# A Nanobody at the Strands of an Fe2OG Dioxygenase Domain

A phenylalanine lies among valine, isoleucine and leucine side chains on the strands of a bacterial Fe2OG dioxygenase domain-containing protein. Its aromatic ring marks the site that a 123-residue nanobody was modelled against.

Target sequence: MYYLMGISLEEKIKKNFNLENSFDQVIINEYEPGQGISNHIDCVSCFEDIIISVSLLSSCVMQFSKDREQQEILLQPRSLLLLSGEARYHWKHGIKAVKNDKWSDTIIPRKRRISITFRKIKE

Starting nanobody: QVQLQESGGGLVQAGSSLRLACAATGSDAIIVFMGWYRQAPGKQRGMVAIIFISGVTLYADSVKGRFTISRDNAKNTVYLQMNSLKPEDTATYYCHAFVLPEEGGKYESGNYWGQGTQVTVSS

A model of the two together, with the target as the first chain:
Amino acid sequence: MYYLMGISLEEKIKKNFNLENSFDQVIINEYEPGQGISNHIDCVSCFEDIIISVSLLSSCVMQFSKDREQQEILLQPRSLLLLSGEARYHWKHGIKAVKNDKWSDTIIPRKRRISITFRKIKE
Amino acid sequence: QVQLQESGGGLVQAGSSLRLACAATGSDAIIVFMGWYRQAPGKQRGMVAIIFISGVTLYADSVKGRFTISRDNAKNTVYLQMNSLKPEDTATYYCHAFVLPEEGGKYESGNYWGQGTQVTVSS
């Protein structure tokens, strides 16, 4: 399973991404219940256009915000999130510092989660 | 320790097809992505195709539409179907995996490489 902001998720399964170089940065983050990260845009001057994040072990809800728009995505274990275009540059993303997520009228307890982020450093 | 075993290289004429296989062996490892890189004499090793644990695939521009990466999860094996081969596809092809240990595993995360398989395309 994978997610792309600003494009239909079902159509993104077949989309090829032009990646001219291998990733040269890998960041592994661990999240315990109650931990999060504030809404942000990854450094525009630091990293190239495409950012990939793989989720492992547990799920969490990720927040996306732009101006007056807000969206949420449930990041499931073994899923991939690709940020490009508008999602990379104009939507802030973050994870609330809570112990439970609300998703479609369901409460999902947070558990230990691993994220692996792949980026290419701008030269 | 994860070990990668490549097969399927050889000498073929331009326009022919080849199928490379890479079997990953090793216990208690989560393979975040696997793929193929290639290196021609006097050139840097470059990405050819990658498949992530989610099933998302990435390709170098030079092989899009001609090469297809696929995975057989039951065998921990990835395949590279190479169609419409050109002399410029001549290189040593290396299988690569980025691996994390499962919880409780004892080996480190990192990159693992096969020993390479030669693909030679004559005109």

Every structure and every effect on binding described here was computed, not measured. Nanobody numbering is sequential, not by an antibody scheme.

That phenylalanine, the target's Phe118, initially met side chains from the binder's CDR1 and CDR3 loops, while CDR2 lay near the target's Leu80. Each variant was made from the best design so far, called the parent sequence.

## 1. Ser54→Gly + Val99→Thr

The binder's Ser54, in CDR2, rested against target Ser79 and Leu80; Val99, in CDR3, had no lasting contact. The pair of swaps was computed to weaken binding. No reliable pose emerged. Glycine may have loosened CDR2, although the threonine could equally have been responsible.

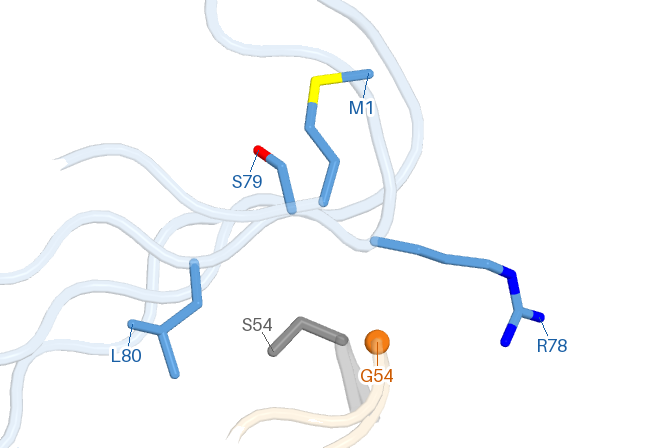
Ser54→Gly laid onto the parent's pose near target Ser79 and Leu80, with the old side chain gray, the new residue orange and target residues blue. Here and below, any dashes link polar atoms that lie close in one sampled model; a bond that most other predictions lack is treated as absent in the text.

## 2. Phe33→Pro + Tyr59→Lys

In CDR1, Phe33 packed against target Phe118, while CDR2's Tyr59 grazed target Asn16 and Phe17. The variant's affinity was estimated to be lower than the parent's. Its placement was uncertain. Proline restricts the backbone and removes a hydrogen-bond donor, a plausible cost that could not be separated from that of the lysine.

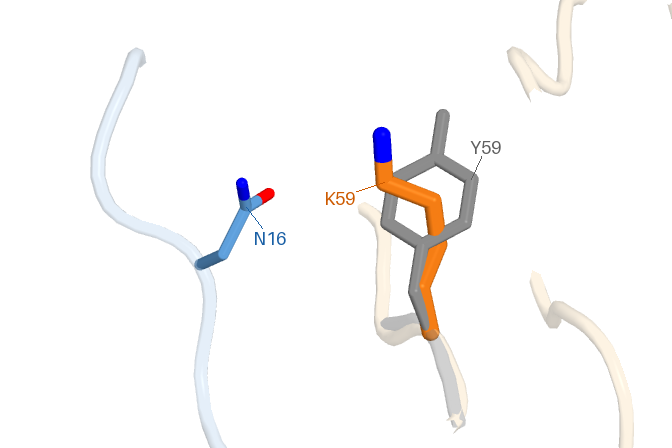
Tyr59→Lys laid onto the parent's pose beside target Asn16.

## 3. Ile53→Val + Ser54→Arg

These CDR2 neighbours lay against the target, Ile53 on Arg78 and Ser54 on Ser79 and Leu80. Compared with the parent sequence, the variant was predicted to lose affinity. It could not be positioned with confidence. Valine offers less surface, and the new arginine may have been crowded or repelled by target Arg78.

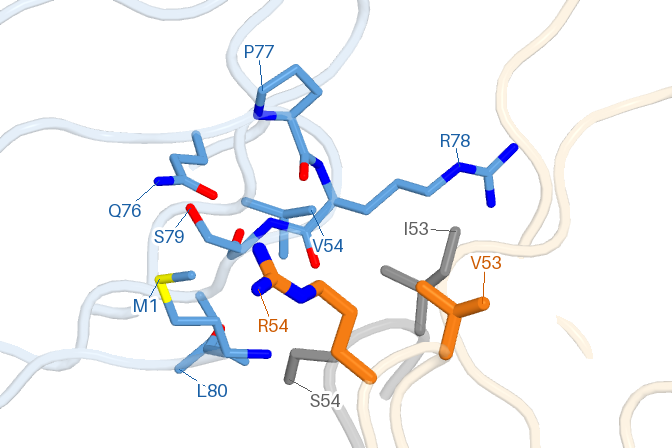
Ile53→Val + Ser54→Arg laid onto the parent's pose near target Arg78, Ser79 and Leu80.

## 4. Phe98→Trp + Glu103→Val

Within CDR3, Phe98 touched target Val26 and Phe118, and Glu103 had no regular partner. As a result of these swaps, predicted affinity increased, and the variant became the parent sequence.

The pose shifted: Trp98 met target Val26 and Ile116, Val103 stayed clear, and the binder's Asp61 lost its hydrogen bond to target Asn18. The altered nonpolar packing may have helped, but so may the removal of a charge.

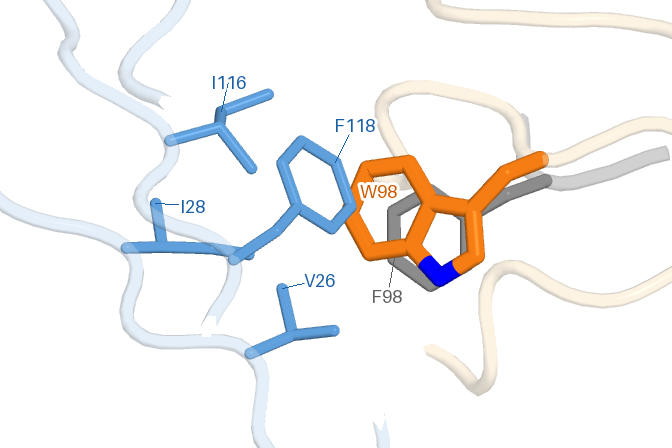
Phe98→Trp among target Val26, Ile28, Ile116 and Phe118.

## 5. Ile30→Leu + Phe52→Ile

CDR1's Ile30 only brushed target Leu56, whereas CDR2's Phe52 lay against target Leu80 and Phe118. The two swaps pushed predicted binding sharply downward. No dependable pose remained. Isoleucine may have been too short to span the ring's partners, though the swap at 30 was not tested alone.

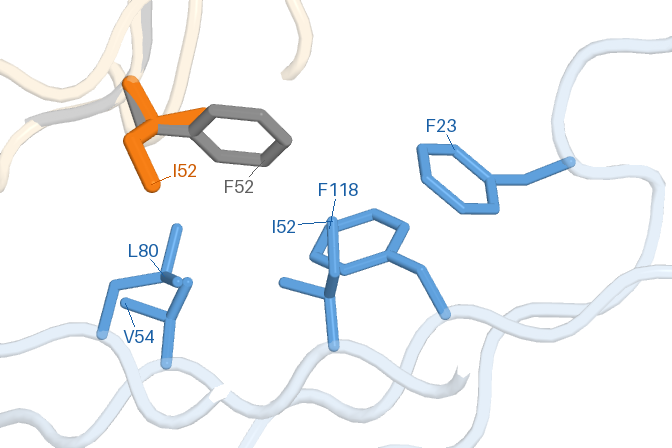
Phe52→Ile laid onto the parent's pose near target Ile52, Leu80 and Phe118.

## 6. Phe33→Asn

This single swap replaced the CDR1 ring that rested on target Phe118. The computed result was much weaker binding. The complex had no well-defined arrangement. A small polar amide probably made a poor cover for the target's ring, suggesting that this position needed nonpolar surface.

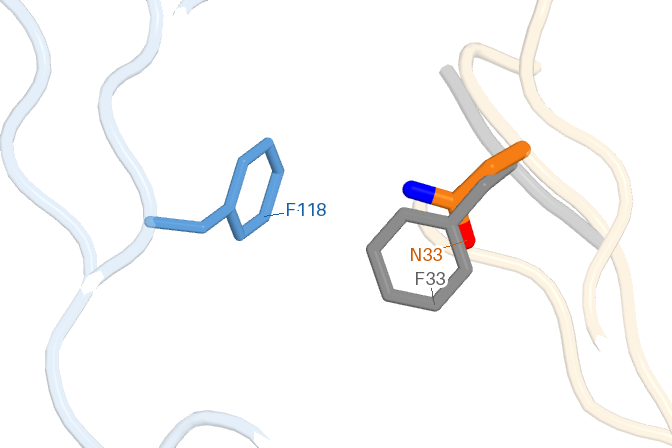
Phe33→Asn laid onto the parent's pose beside target Phe118.

## 7. Gly110→Ala

Gly110, in CDR3, made no persistent contact with the target. The alanine variant's affinity was estimated to be higher than the parent's, and the swap was carried forward.

Ala110 made no steady contact either, but the pose shifted. The backbone of the binder's Gly105 gained a hydrogen bond to target Arg112, and framework Asp61 came against target Glu20 despite their like charges. Alanine allows fewer backbone conformations than glycine, so it may have steadied the loop indirectly.

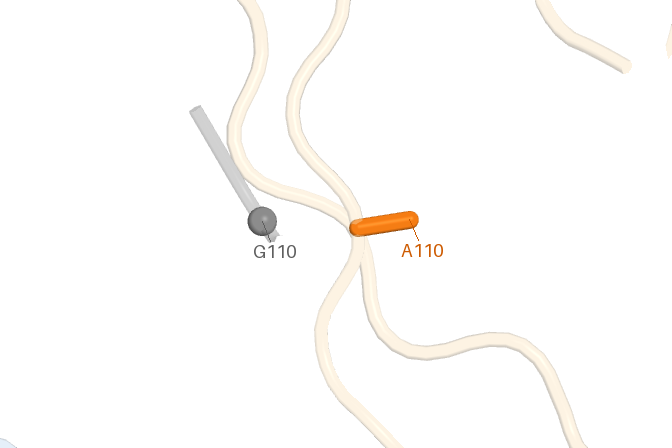
Gly110→Ala, with no target residue close enough to draw.

## 8. Val32→Leu + Leu58→Gly

CDR1's Val32 nestled against target Val54, Ile116 and Phe118, and CDR2's Leu58 touched target Leu19. Relative to the parent sequence, these swaps were predicted to reduce affinity greatly. No trustworthy pose was found. Leucine may have overfilled a snug space, or glycine may have left target Leu19 uncovered, or both.

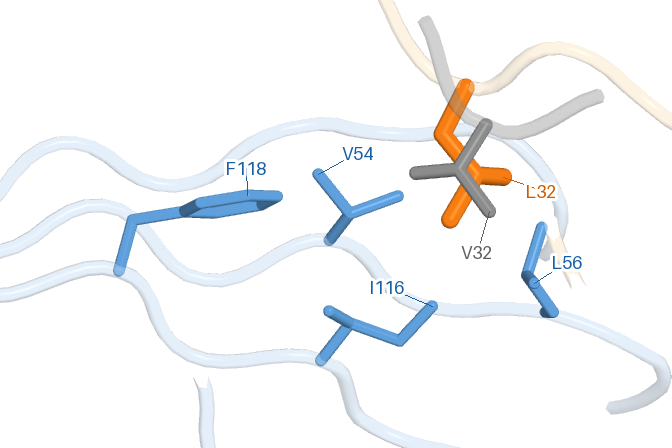
Val32→Leu among target Val54, Leu56, Ile116 and Phe118.

## 9. Glu108→Gln

Glu108, in CDR3, had no stable target partner. With glutamine in its place, predicted affinity held about level, and the parent sequence was retained. Gln108 skimmed target Ile28, while the binder's Val56 reached target Met1 and its Leu100 reached target Ile116. The charge at 108 apparently mattered little.

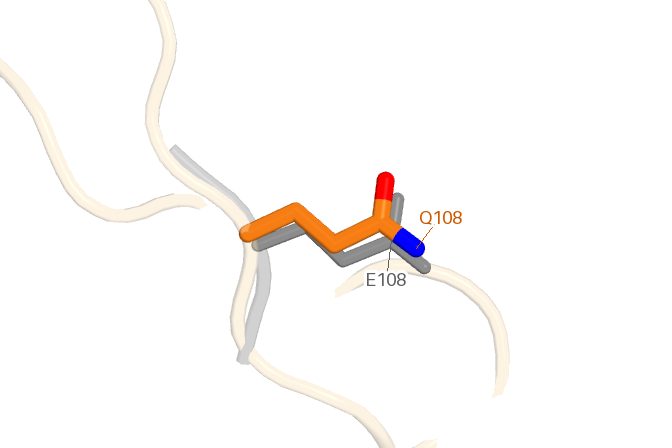
Glu108→Gln, with no target residue near enough to be shown.

## 10. Ile53→Leu

The CDR2 residue Ile53 leaned on target Arg78. In essence, exchanging it for its isomer moved predicted binding downward.

Leu53 still met that arginine, and the binder's Leu100 gained target Ile116. However, its Ser54 lost target Leu80, and its Asp61 no longer packed against target Glu20. Moving the side chain's branch point may have disturbed the seating of CDR2.

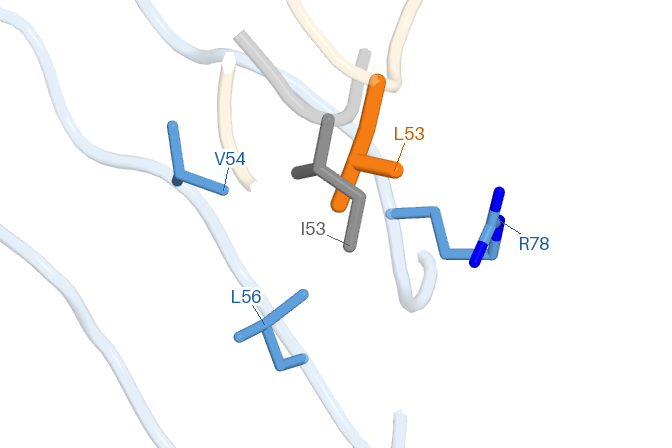
Ile53→Leu beside target Val54, Leu56 and Arg78.

## 11. Ser54→Asp + Tyr107→Arg

The binder's Ser54 touched target Ser79 and Leu80 and shared a backbone hydrogen bond with target Met1. CDR3's Tyr107 lay against target Leu57, Arg112 and Ile114, its backbone hydrogen-bonded to target Glu30. Far weaker binding was computed for this pair of swaps.

The nanobody adopted a different pose. Asp54 formed a salt bridge and a backbone hydrogen bond with target Arg78, while Arg107 sat near the like-charged target Arg119. The new ion pair evidently did not make up for the contacts surrendered.

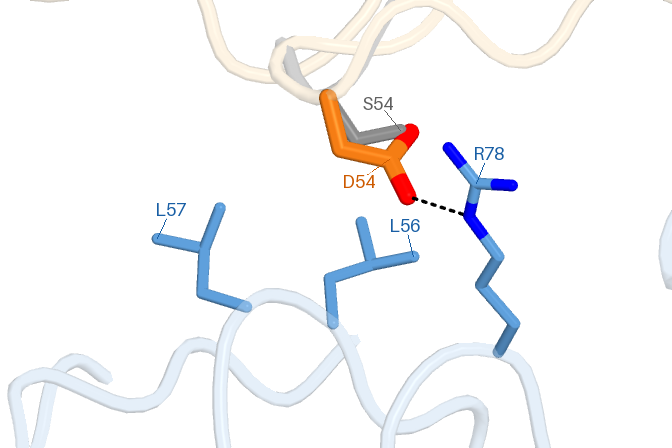
Ser54→Asp near target Leu56, Leu57 and Arg78, with the parent laid onto the new pose.

## 12. Tyr107→Ile + Ser109→Glu

In CDR3, Tyr107 held its contacts with target Glu30, Leu57, Arg112 and Ile114, and Ser109 lightly touched target Ile28. The variant's affinity was estimated to fall below the parent's.

Ile107 moved to target Val26, and Glu109 found no steady partner. The binder's Leu100 and Pro101 gained packing, but its Glu102 lost a salt bridge to target Arg112 and its Phe52 left target Phe118. Hydrophobicity alone seemed insufficient to replace the tyrosine, although the glutamate may have contributed.

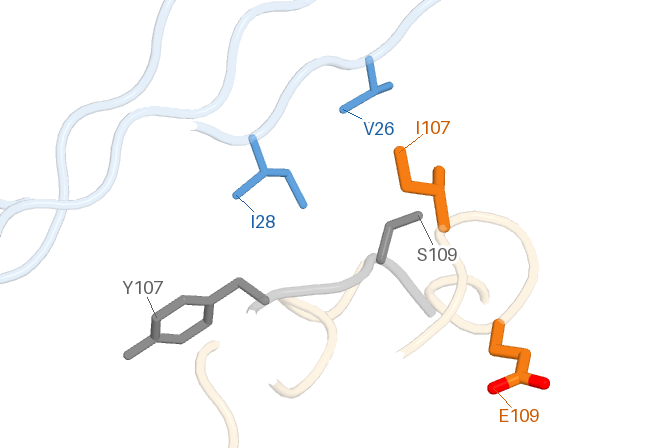
Tyr107→Ile + Ser109→Glu near target Val26 and Ile28, with the parent laid onto the new pose.

## 13. Ile53→Gln + Tyr107→Glu

These swaps replaced CDR2's isoleucine on target Arg78 and CDR3's tyrosine on target Leu57, Arg112 and Ile114. Compared with the parent sequence, they were predicted to cut affinity severely. The pose could not be established. Each put a polar group near a target arginine, but the nonpolar packing given up probably mattered more.

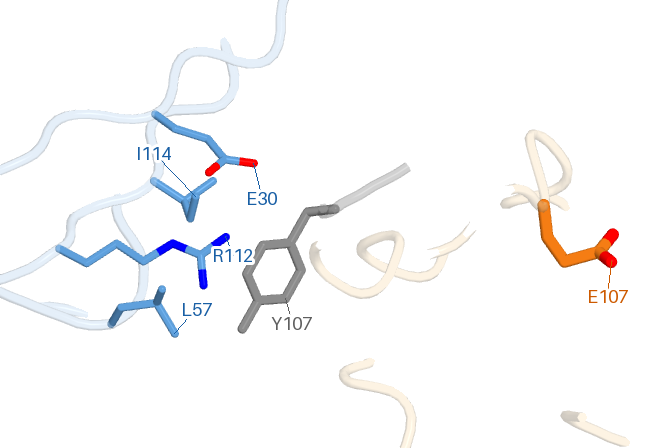
Tyr107→Glu laid onto the parent's pose near target Glu30, Leu57, Arg112 and Ile114.

## 14. Phe33→Leu + Trp98→Leu

CDR1's Phe33 contacted target Phe118, and CDR3's Trp98 contacted target Val26 and Ile116. Following the two swaps, predicted affinity rose, and this variant became the parent sequence.

Both leucines packed against target Phe118. The binder's Phe52 also gained target Ile52, and its Leu100 gained target Ile116. Smaller side chains that were still nonpolar may have let their neighbours settle closer, though neither swap could be credited alone.

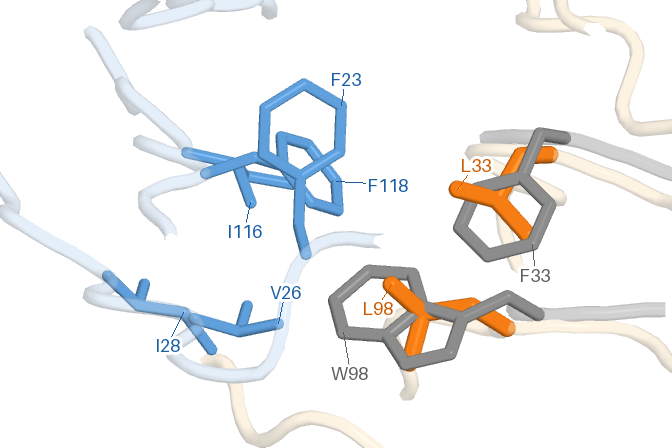
Phe33→Leu + Trp98→Leu near target Val26, Ile116 and Phe118.

## 15. Ile30→Leu + Phe52→Trp

CDR1's Ile30 now packed against target Leu56, and CDR2's Phe52 against target Ile52, Leu80 and Phe118. Together, the swaps drove predicted binding down.

Leu30 kept its partner. Trp52 retained target Ile52 and Leu80 but exchanged Phe118 for Phe23, and framework Asp61 and Lys64 parted from target Glu20 and Asn18. The larger ring may have displaced the nanobody, but Ile30→Leu accompanied both swaps at 52, leaving the cause unresolved.

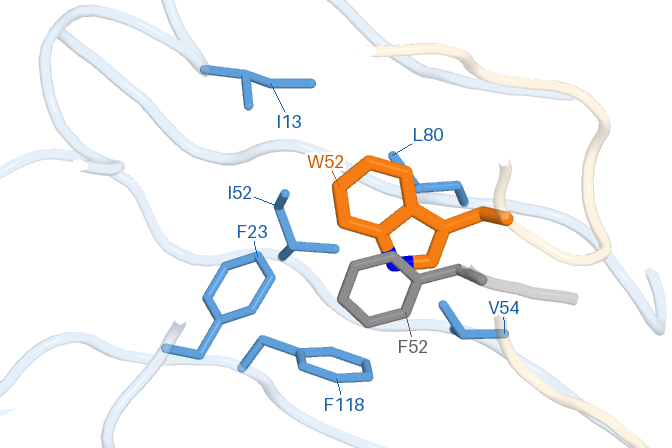
Phe52→Trp among target Phe23, Ile52, Leu80 and Phe118.

## 16. Ile53→Phe + Thr57→Ile

In CDR2, Ile53 lay against target Leu56 and Arg78. Thr57 hydrogen-bonded to target Asn16 and paired backbone to backbone with target Phe17. The computation gave much weaker binding, so the parent sequence stood.

Phe53 added target Val54 and framework Met47 gained target Ser22, but the binder's Ser54 lost target Ser79. Ile57, lacking a hydroxyl, bonded through its backbone to target Lys15 instead. The extra packing apparently could not offset the disturbed fit and hydrogen bonding.

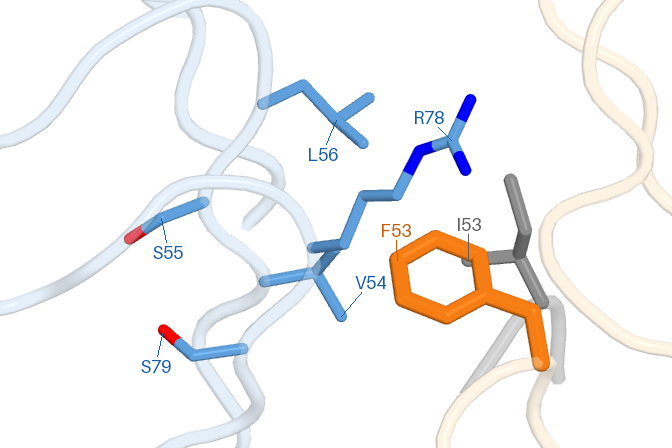
Ile53→Phe beside target Val54, Leu56 and Arg78.

## The resulting design

Variant 14 was the best overall, with a confidently modelled interface and predicted binding far stronger than at the start. It differed from the starting nanobody by Phe33→Leu + Phe98→Leu + Glu103→Val + Gly110→Ala.

Final nanobody: QVQLQESGGGLVQAGSSLRLACAATGSDAIIVLMGWYRQAPGKQRGMVAIIFISGVTLYADSVKGRFTISRDNAKNTVYLQMNSLKPEDTATYYCHALVLPEVGGKYESANYWGQGTQVTVSS

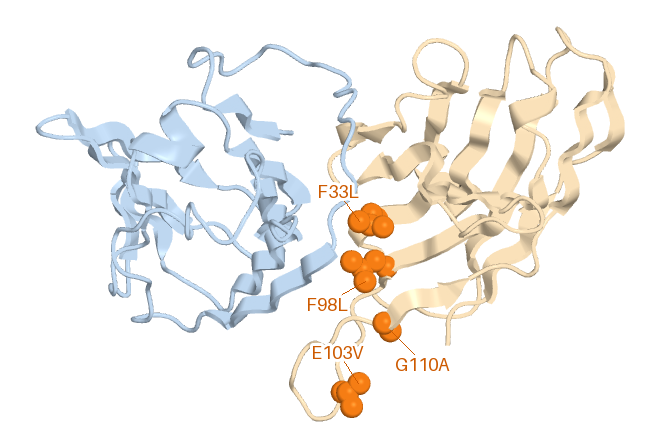
The final complex, with the target pale blue, the binder pale orange and the side chains that differ from the start as orange spheres.

## What the target asks of a binder

The predictions favored close nonpolar packing around target Phe118 and Ile116, supplied by the binder's Val32, Leu33, Phe52, Leu98 and Leu100. Positions 33 and 98 did best as a pair of leucines, with the aromatic ring retained at 52.

In CDR2, they favored isoleucine at 53 against target Leu56 and Arg78, and a small serine at 54 beside target Ser79 and Leu80. The binder's Thr57 supplied hydrogen bonds to target Asn16 and Phe17, and its Leu58 covered target Phe17 and Leu19.

In CDR3, they favored tyrosine at 107 against target Leu57, Arg112 and Ile114, with the binder's Glu102 and Gly105 backbone also engaging that arginine. Alanine was preferred to glycine at 110, despite making no steady contact.

The clearest swaps to avoid were asparagine at 33 and even the conservative leucine at 53. Paired swaps also argued, less directly, against charge at 54 or 107 and against resizing 32, 52 or 58. A new salt bridge or a larger ring did not improve predicted binding when the surrounding fit was lost.